# Fitting a nanobody to dTDP-4-dehydrorhamnose reductase

A tryptophan, set in a helix among loops and short strands, is the most distinctive residue of this site on dTDP-4-dehydrorhamnose reductase from Gammaproteobacteria. All structures and outcomes here are computed by a model, not measured.

Target: MRACLGDQASIIRTAWVYSQHGNNFVKTMLRLMREKDQLGVVYDQVGSPTWARGLAETVWLLAEKMASDMGDVSEKIGSKSQTPIYHWTDAGVASWYDFAVAIQEIALEQGLLDKKIPIYPIPASAYPTPAKRPSYSVLDKTSIETATGVQPQHWRSALIEAVKGISL

Starting nanobody: QVQLAESGGGLVQPGGSLRLSCSASGGIFIFDVVGWYRQAPGKQRELVASIDMDEYGRTNYADSVKGRFTISRDNVEKRVYLEMNNLKPEDTAVYYCNAYQWGLFYWGQGTQVTVSS

Structure prediction before any mutation:
């Protein structure tokens, strides 16, 4: 994701984004859990699920920070400035399997699902996956936390809130 | 819901050619990897070929089909193809399209390929 303000730009890299709308892992899991009697989900690929709302709020705060810092433009224009690269995700770590299990538990508790199905952990090696896909995709958020003063909430807490707004 | 659909199977003589096609109801390019598996009677399902759906399009082939089979993708028709040339009786199997996204593997229902002398 890229945020721009005039001639200034910043890049925000994220991972495992979901929202209450559109096609994403959370909506896909909820649909399959209603349609299927069981699911197999990969357990050995790990990342940080990220709710799009928290990402959007952080992007906005970074844009406000960039606007506030324009007073420092007195430094040489055209300096070999690097486009800053930030990383944002919700806090914590999950495999796809852990993410799927949490989705079912939360949705059952909130009444969005009315049956529980078995979710089986399967290894990524069971079938070909992208050769370049890392098994560990946890991002370091220190720089954006420092720049914005924002601490990410845990991915499971964000998921509890996100599921409340989902219609199936 | 995403569904994979195979087409192009059939009966062919040894040395012949077939072209398999795979499409997806949500578009084939939403996946990270698309590939072809086959299963002959009494045998385990085996990888035939796969293609990464990123900008590099890296391919992978089973040793038994290298030089005879080619996997490709078509951005206009939104399909993944398996071109099978110089077919042999041992290539007889049900061929399945397979795809991967977000910790999930998706399968088509399969298309029969029969190579008979």

Numbering is sequential along each chain, not an antibody scheme. Changed residues are always the nanobody's, and the residues they touch are the target's. Each round builds on the best design so far and is compared with it.

## CDR3 and the surface around the target's Trp96

What follows from Ile30 to Val, Arg58 to Tyr, Tyr100 to Glu and Gly103 to Leu? Ile30 grazes Asn23, Arg58 grazes Lys132, Tyr100 hydrogen-bonds to Gln45, and Gly103 pairs backbones with Val42. The predicted effect is strongly negative, and the model cannot place the nanobody reliably. Leucine may crowd the backbone pairing, but no change is tested alone.

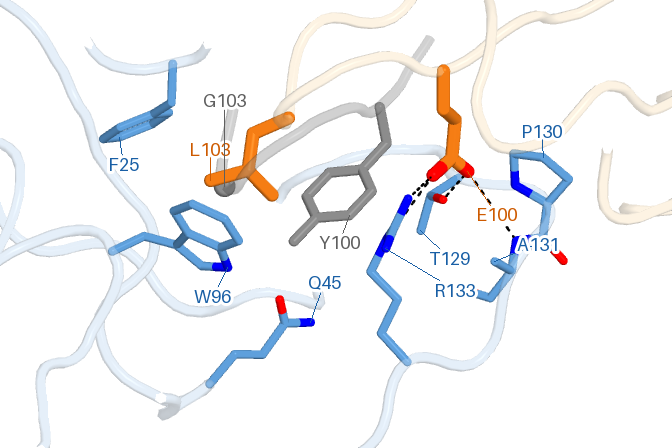
Gly103 to Leu and Tyr100 to Glu near the target's Phe25, Gln45 and Trp96, with old side chains gray, new ones orange and target residues blue. The close-ups each come from a single predicted structure, whose polar contacts are dashed; a bond that most other predictions lack is treated as absent in the text.

How do Asp32 to Ala, Asp52 to Ser, Arg58 to Ser and Phe105 to Ala fare? Asp32 forms a salt bridge with Arg133, Asp52 and Arg58 brush Ala131 and Lys132, and Phe105 rests against Val42, Ile122, Tyr127 and Thr129. The prediction is sharply negative, with no dependable pose. Removing a charge pair and an aromatic ring together may cost too much.

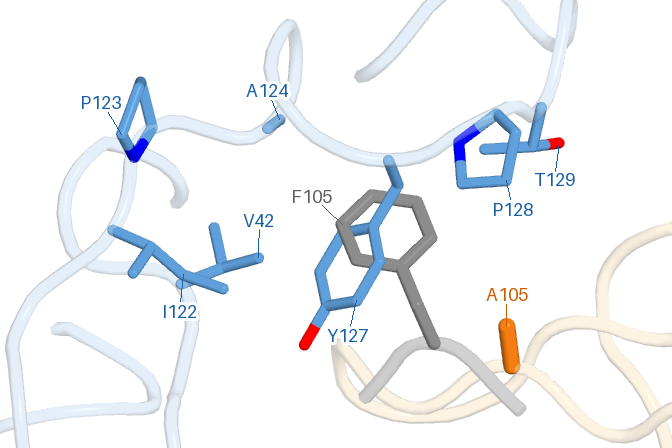
Phe105 to Ala beside the target's Val42, Ile122 and Tyr127.

What does Tyr100 to His do alone, given tyrosine's hydrogen bond to Gln45? Its predicted effect is strongly negative, leaving the placement uncertain. Histidine can also hydrogen-bond, but perhaps lacks the reach and surface of tyrosine.

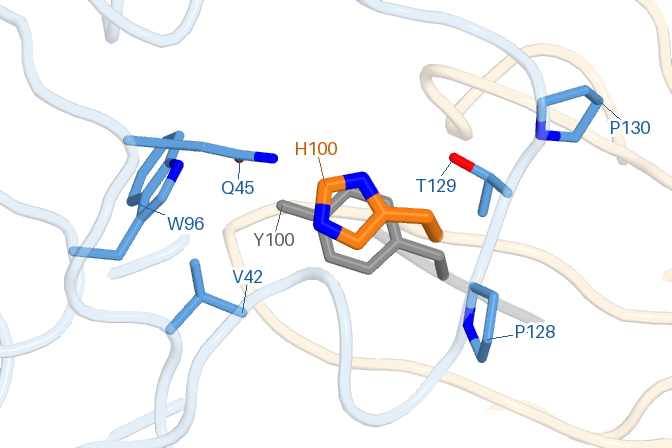
Tyr100 to His near the target's Gln45 and Thr129.

And Ile30 to Tyr, Trp102 to Thr, Gly103 to Tyr and Tyr106 to Met? Ile30 and Tyr106 skim Asn23 and Thr28, Trp102 nestles among Asn23, Asn24, Phe25 and Trp96, and Gly103 bonds to Val42's backbone. A large negative effect is predicted, and no clear pose emerges. Threonine probably cannot cover tryptophan's broad footprint, though any of the changes could contribute.

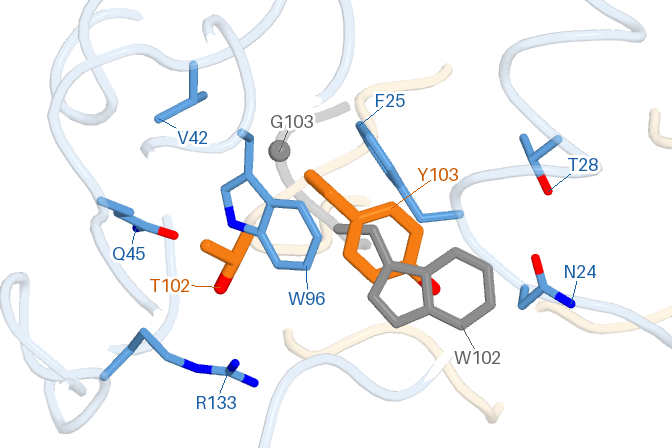
Trp102 to Thr and Gly103 to Tyr, laid onto the earlier pose, near the target's Phe25, Val42 and Trp96.

What about Tyr100 to Phe with Phe105 to Val? The old residues supply the bond to Gln45 and the nonpolar contacts around Ile122 and Tyr127. The predicted effect is negative, without a trustworthy pose. The lost hydroxyl and the smaller side chain at 105 are both possible causes.

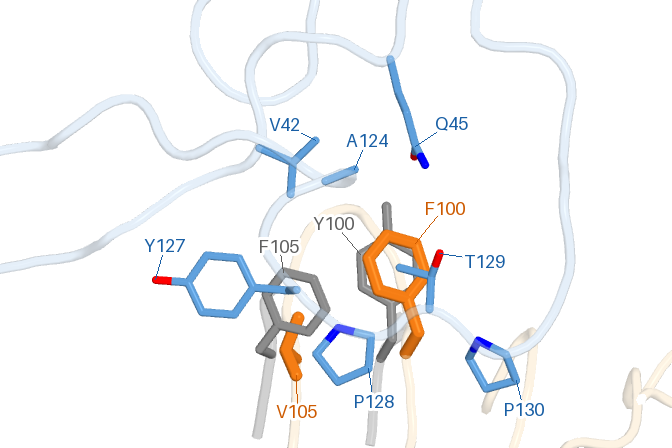
Tyr100 to Phe and Phe105 to Val near the target's Val42, Gln45 and Tyr127.

Where does Tyr100 to Met lead, replacing the partner of Gln45 with a flexible chain? The predicted effect is heavily negative, and the model settles on no position. Together with histidine, this suggests that the site prefers tyrosine's long, rigid shape and polar tip.

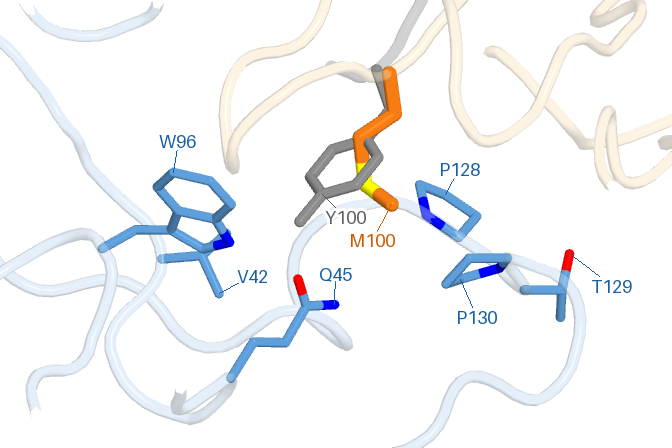
Tyr100 to Met near the target's Gln45 and Trp96.

## The target's Pro130 loop and Leu32 patch

What comes of Asp52 to Glu and Leu104 to Phe? Asp52 only brushes Ala131, while Leu104 leans on Met29. The predicted effect is positive, and both changes are kept. Glu52 lies against Pro130 and Ala131, hydrogen-bonds to Ala131's backbone and forms a salt bridge with Arg133. Phe104 spans Met29, Leu32 and Leu39. Extra reach plausibly helps at both places, but the credit cannot be divided.

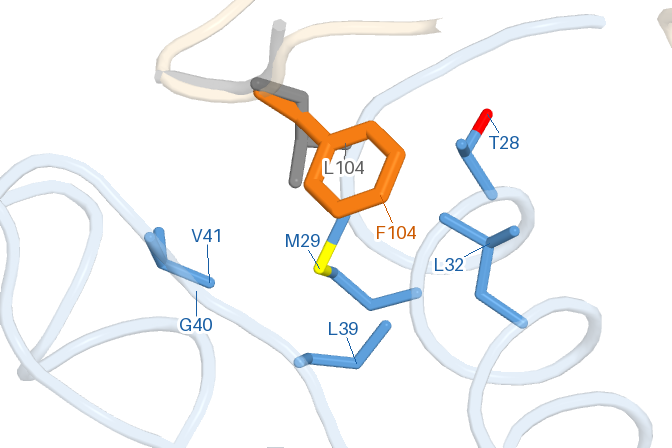
Leu104 to Phe beside the target's Met29, Leu32 and Leu39.

How does Asp32 to Trp play out, now that the aspartate only grazes Arg133? The effect is predicted to be negative. Trp32 gains contact with Trp96 and Arg133, but the nanobody's Glu52 loses its salt bridge and hydrogen bond. The bulky ring seems to disturb polar contacts worth more than those it adds.

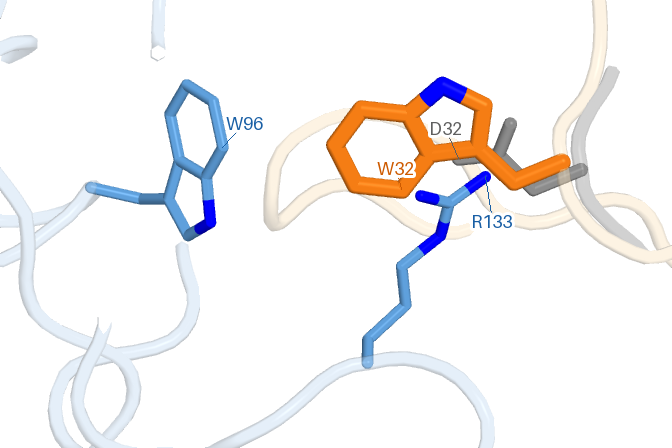
Asp32 to Trp beside the target's Trp96 and Arg133.

What happens with Ser50 to Ala, where serine sits against Pro130? The prediction is positive, so alanine stays. It touches the same proline, and the contacts alone do not explain the gain. A methyl group may suit that nonpolar ring better than a hydroxyl does.

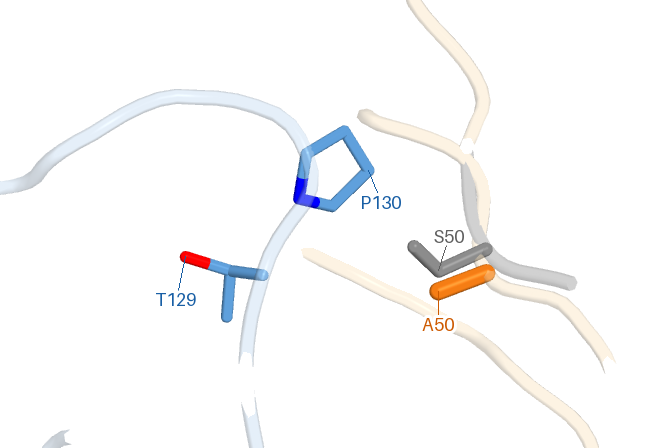
Ser50 to Ala beside the target's Thr129 and Pro130.

What of Val33 to Tyr, Ala50 to Val, Glu52 to Gln and Tyr100 to Asp? Val33 meets Thr129, Ala50 meets Pro130, Glu52 holds Pro130, Ala131 and Arg133, and Tyr100 bonds to Gln45. The predicted effect is strongly negative, with no reliable placement. Crowding at the loop, the lost salt bridge and the missing Tyr100 could each matter.

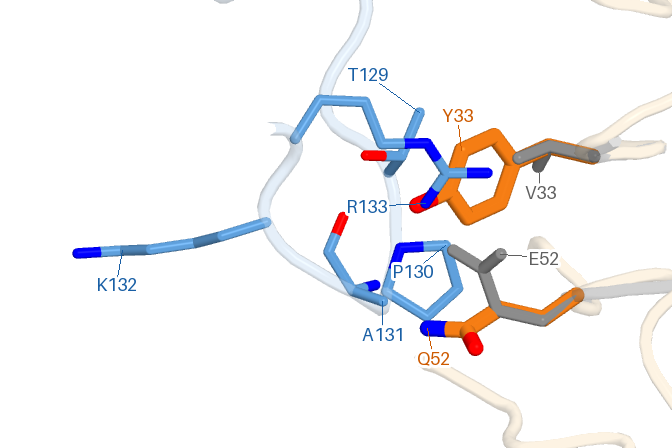
Val33 to Tyr and Glu52 to Gln, laid onto the earlier pose, along the target's loop from Thr129 to Arg133.

How do Thr59 to Gly and Tyr106 to Lys turn out? The old residues lightly touch Pro130 and Thr28, respectively. A large negative effect is predicted, and the pose becomes uncertain. Such faint contacts do not explain it; glycine might loosen CDR2, or lysine might sit poorly near the target's Lys36.

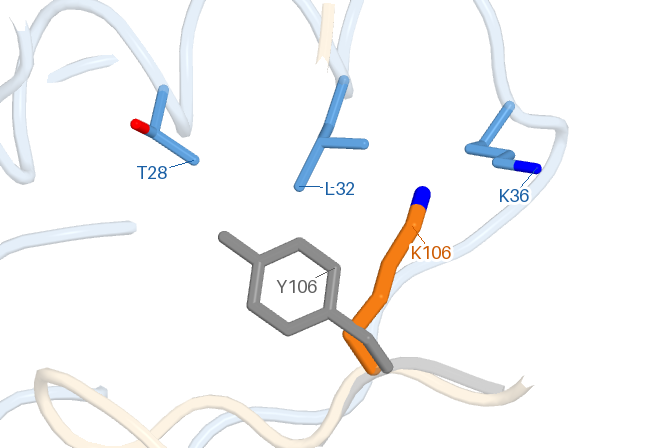
Tyr106 to Lys near the target's Thr28, Leu32 and Lys36.

## The target's Tyr127 and the rim of the site

What results from Thr59 to Ile and Phe105 to Met? Thr59 skims Pro130, and Phe105 now rests on Ile122 and Tyr127. The predicted effect is sharply negative, with no convincing pose. Both replacements are nonpolar, so shape may be the issue, at either position.

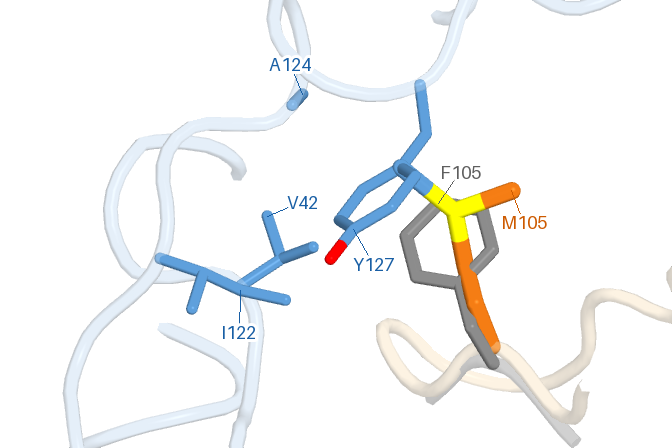
Phe105 to Met near the target's Ile122 and Tyr127.

What does Phe105 to Gly do alone, taking the ring away from Ile122 and Tyr127? Its predicted effect is negative. Gly105 hardly reaches Tyr127, and the nanobody's Tyr37 loses contact with it. The nanobody's Leu47, Asn98 and Tyr100 newly meet Pro128, Tyr127 and Val42, respectively, which apparently falls short of compensating.

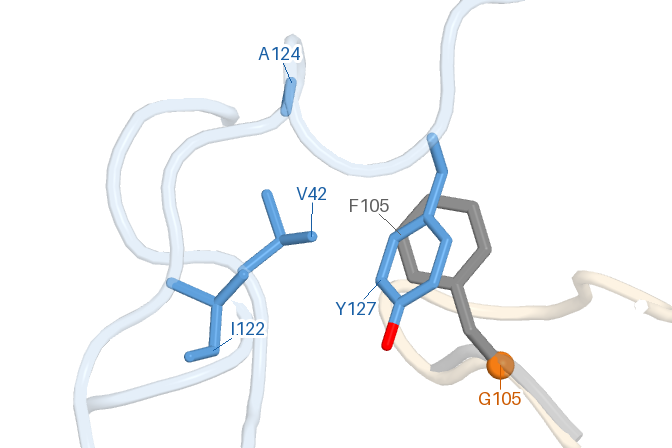
Phe105 to Gly near the target's Val42, Ile122 and Tyr127.

And Ile30 to Leu, Asp32 to Gly, Phe104 to Leu and Tyr106 to Phe? Ile30, Asp32 and Tyr106 brush Asn23, Arg133 and Thr28, while Phe104 covers Met29, Leu32, Leu39 and Gly40. The predicted effect comes out negative. Leu30 makes no steady contact, Gly32's backbone bonds to Arg133, Phe106 grazes Thr28 and Leu32, and Leu104 keeps only Met29. Thinner coverage of the nonpolar patch is a likely contributor, though other contacts shift too.

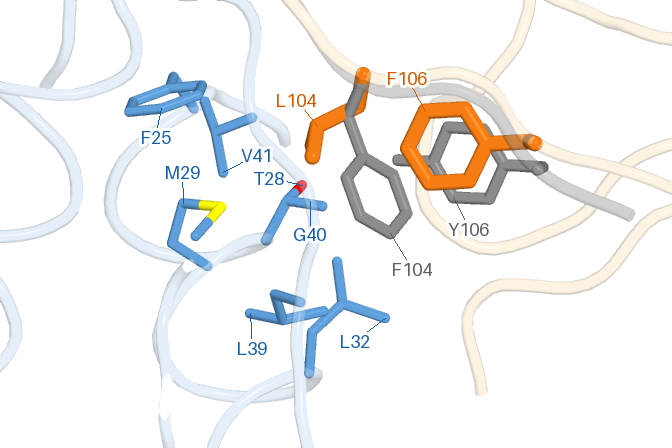
Phe104 to Leu and Tyr106 to Phe near the target's Thr28, Met29, Leu32 and Leu39.

Where do Ala50 to Ser, Glu52 to Asp, Arg58 to Thr and Phe105 to Tyr lead? Ala50 and Glu52 lie against the Pro130 loop, Arg58 grazes it, and Phe105 meets Ile122 and Tyr127. The prediction is strongly negative. Tyr105 keeps those partners and adds a hydrogen bond to Ala124's backbone, but none of the new CDR2 residues touches the target steadily. Releasing the loop probably outweighs the added bond.

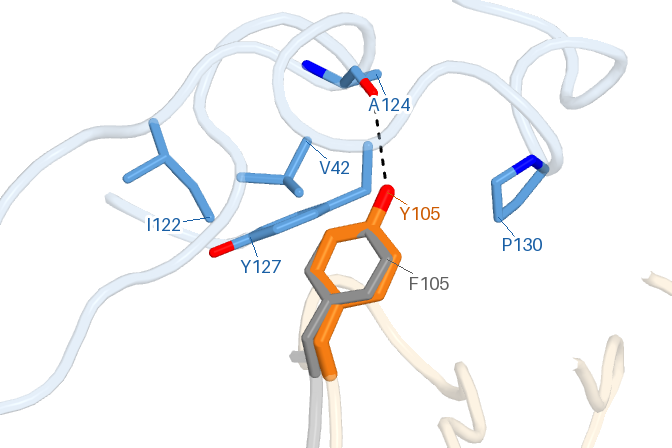
Phe105 to Tyr near the target's Ile122, Ala124 and Tyr127.

What follows from Ile30 to Val, Glu55 to Arg, Arg58 to Ile and Phe105 to Gly? Ile30 brushes Asn23, Glu55 has no steady partner, Arg58 skims Pro130 and Ala131, and Phe105 rests on Ile122 and Tyr127. The predicted effect is positive, and all four carry forward. Ile58 settles against Pro130, Gly105 grazes Tyr127, and Val30 and Arg55 make no lasting contact. The nanobody's Tyr37 and Leu47 meet Pro128 and its Asn98 meets Tyr127, while its Tyr100 gives up the bond to Gln45. Since Gly105 alone is unfavorable, the gain seems to need its companions, perhaps the nonpolar Ile58.

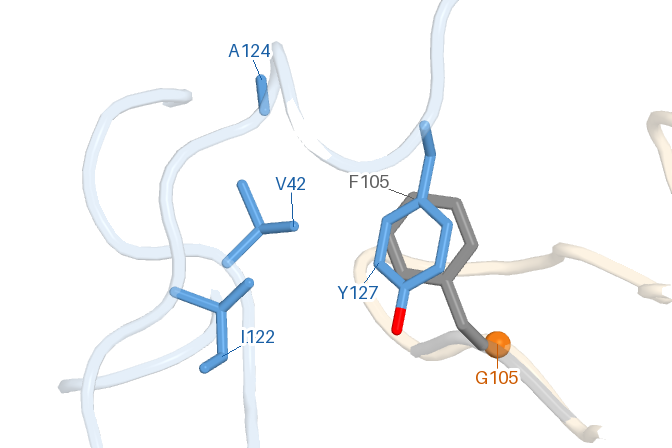
Phe105 to Gly near the target's Ile122, Ala124 and Tyr127.

How do Glu52 to Tyr, Ile58 to Val, Thr59 to Met and Gly103 to Ala fare? Glu52 holds Pro130, Ala131 and Arg133, Ile58 lies on Pro130, Thr59 brushes it, and Gly103 pairs with Val42. The predicted effect is heavily negative, and the placement is unreliable. The lost salt bridge or a crowded backbone pairing could be responsible.

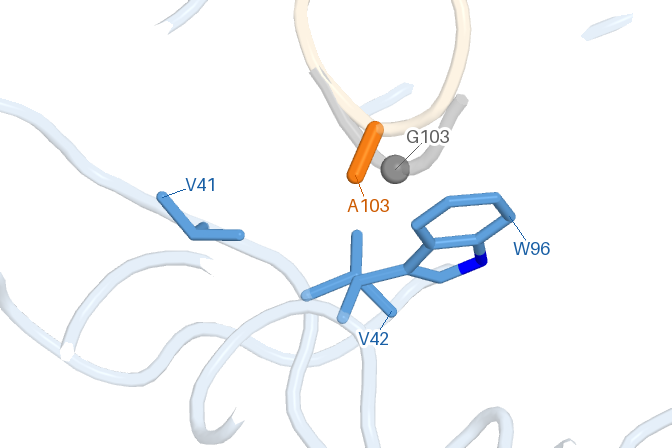
Gly103 to Ala beside the target's Val41, Val42 and Trp96.

## What this target wants

The best design overall combines Ile30 to Val, Ser50 to Ala, Asp52 to Glu, Glu55 to Arg, Arg58 to Ile, Leu104 to Phe and Phe105 to Gly. Its interface is modelled confidently, and it is predicted to bind far better than the start.

Final nanobody: QVQLAESGGGLVQPGGSLRLSCSASGGIFVFDVVGWYRQAPGKQRELVAAIEMDRYGITNYADSVKGRFTISRDNVEKRVYLEMNNLKPEDTAVYYCNAYQWGFGYWGQGTQVTVSS

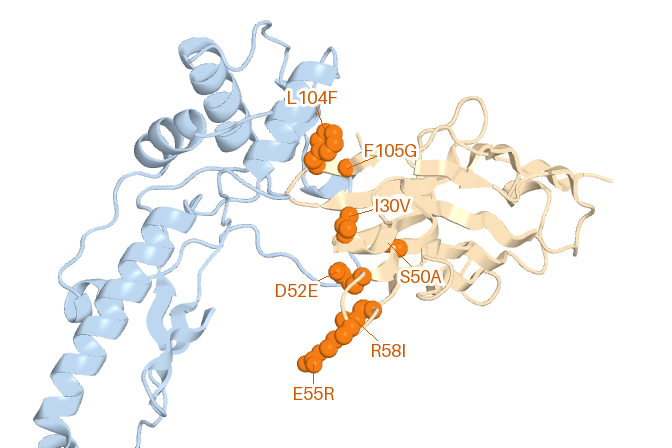
The final complex, with the target pale blue, the nanobody pale orange and side chains that differ from the start as orange spheres.

In CDR2, the predictions favor nonpolar side chains against the target's Pro130, namely a small Ala50 and probably Ile58, with Glu52 long enough to reach the target's Ala131 and Arg133.

In CDR3, they favor Trp102 against the target's Phe25 and Trp96, Gly103 pairing with its Val42, and Phe104 across its Met29, Leu32 and Leu39, although none of these is tested alone. Tyr100 is best retained, even though its bond to the target's Gln45 is dispensable: it ends up against the target's Tyr127 and Thr129. Position 105 depends on context, with glycine favored only alongside other changes.

The predictions argue against replacing Tyr100 or putting tryptophan at 32. More tentatively, they discourage adding a side chain at 103, replacing Thr59, and shortening or neutralizing Glu52.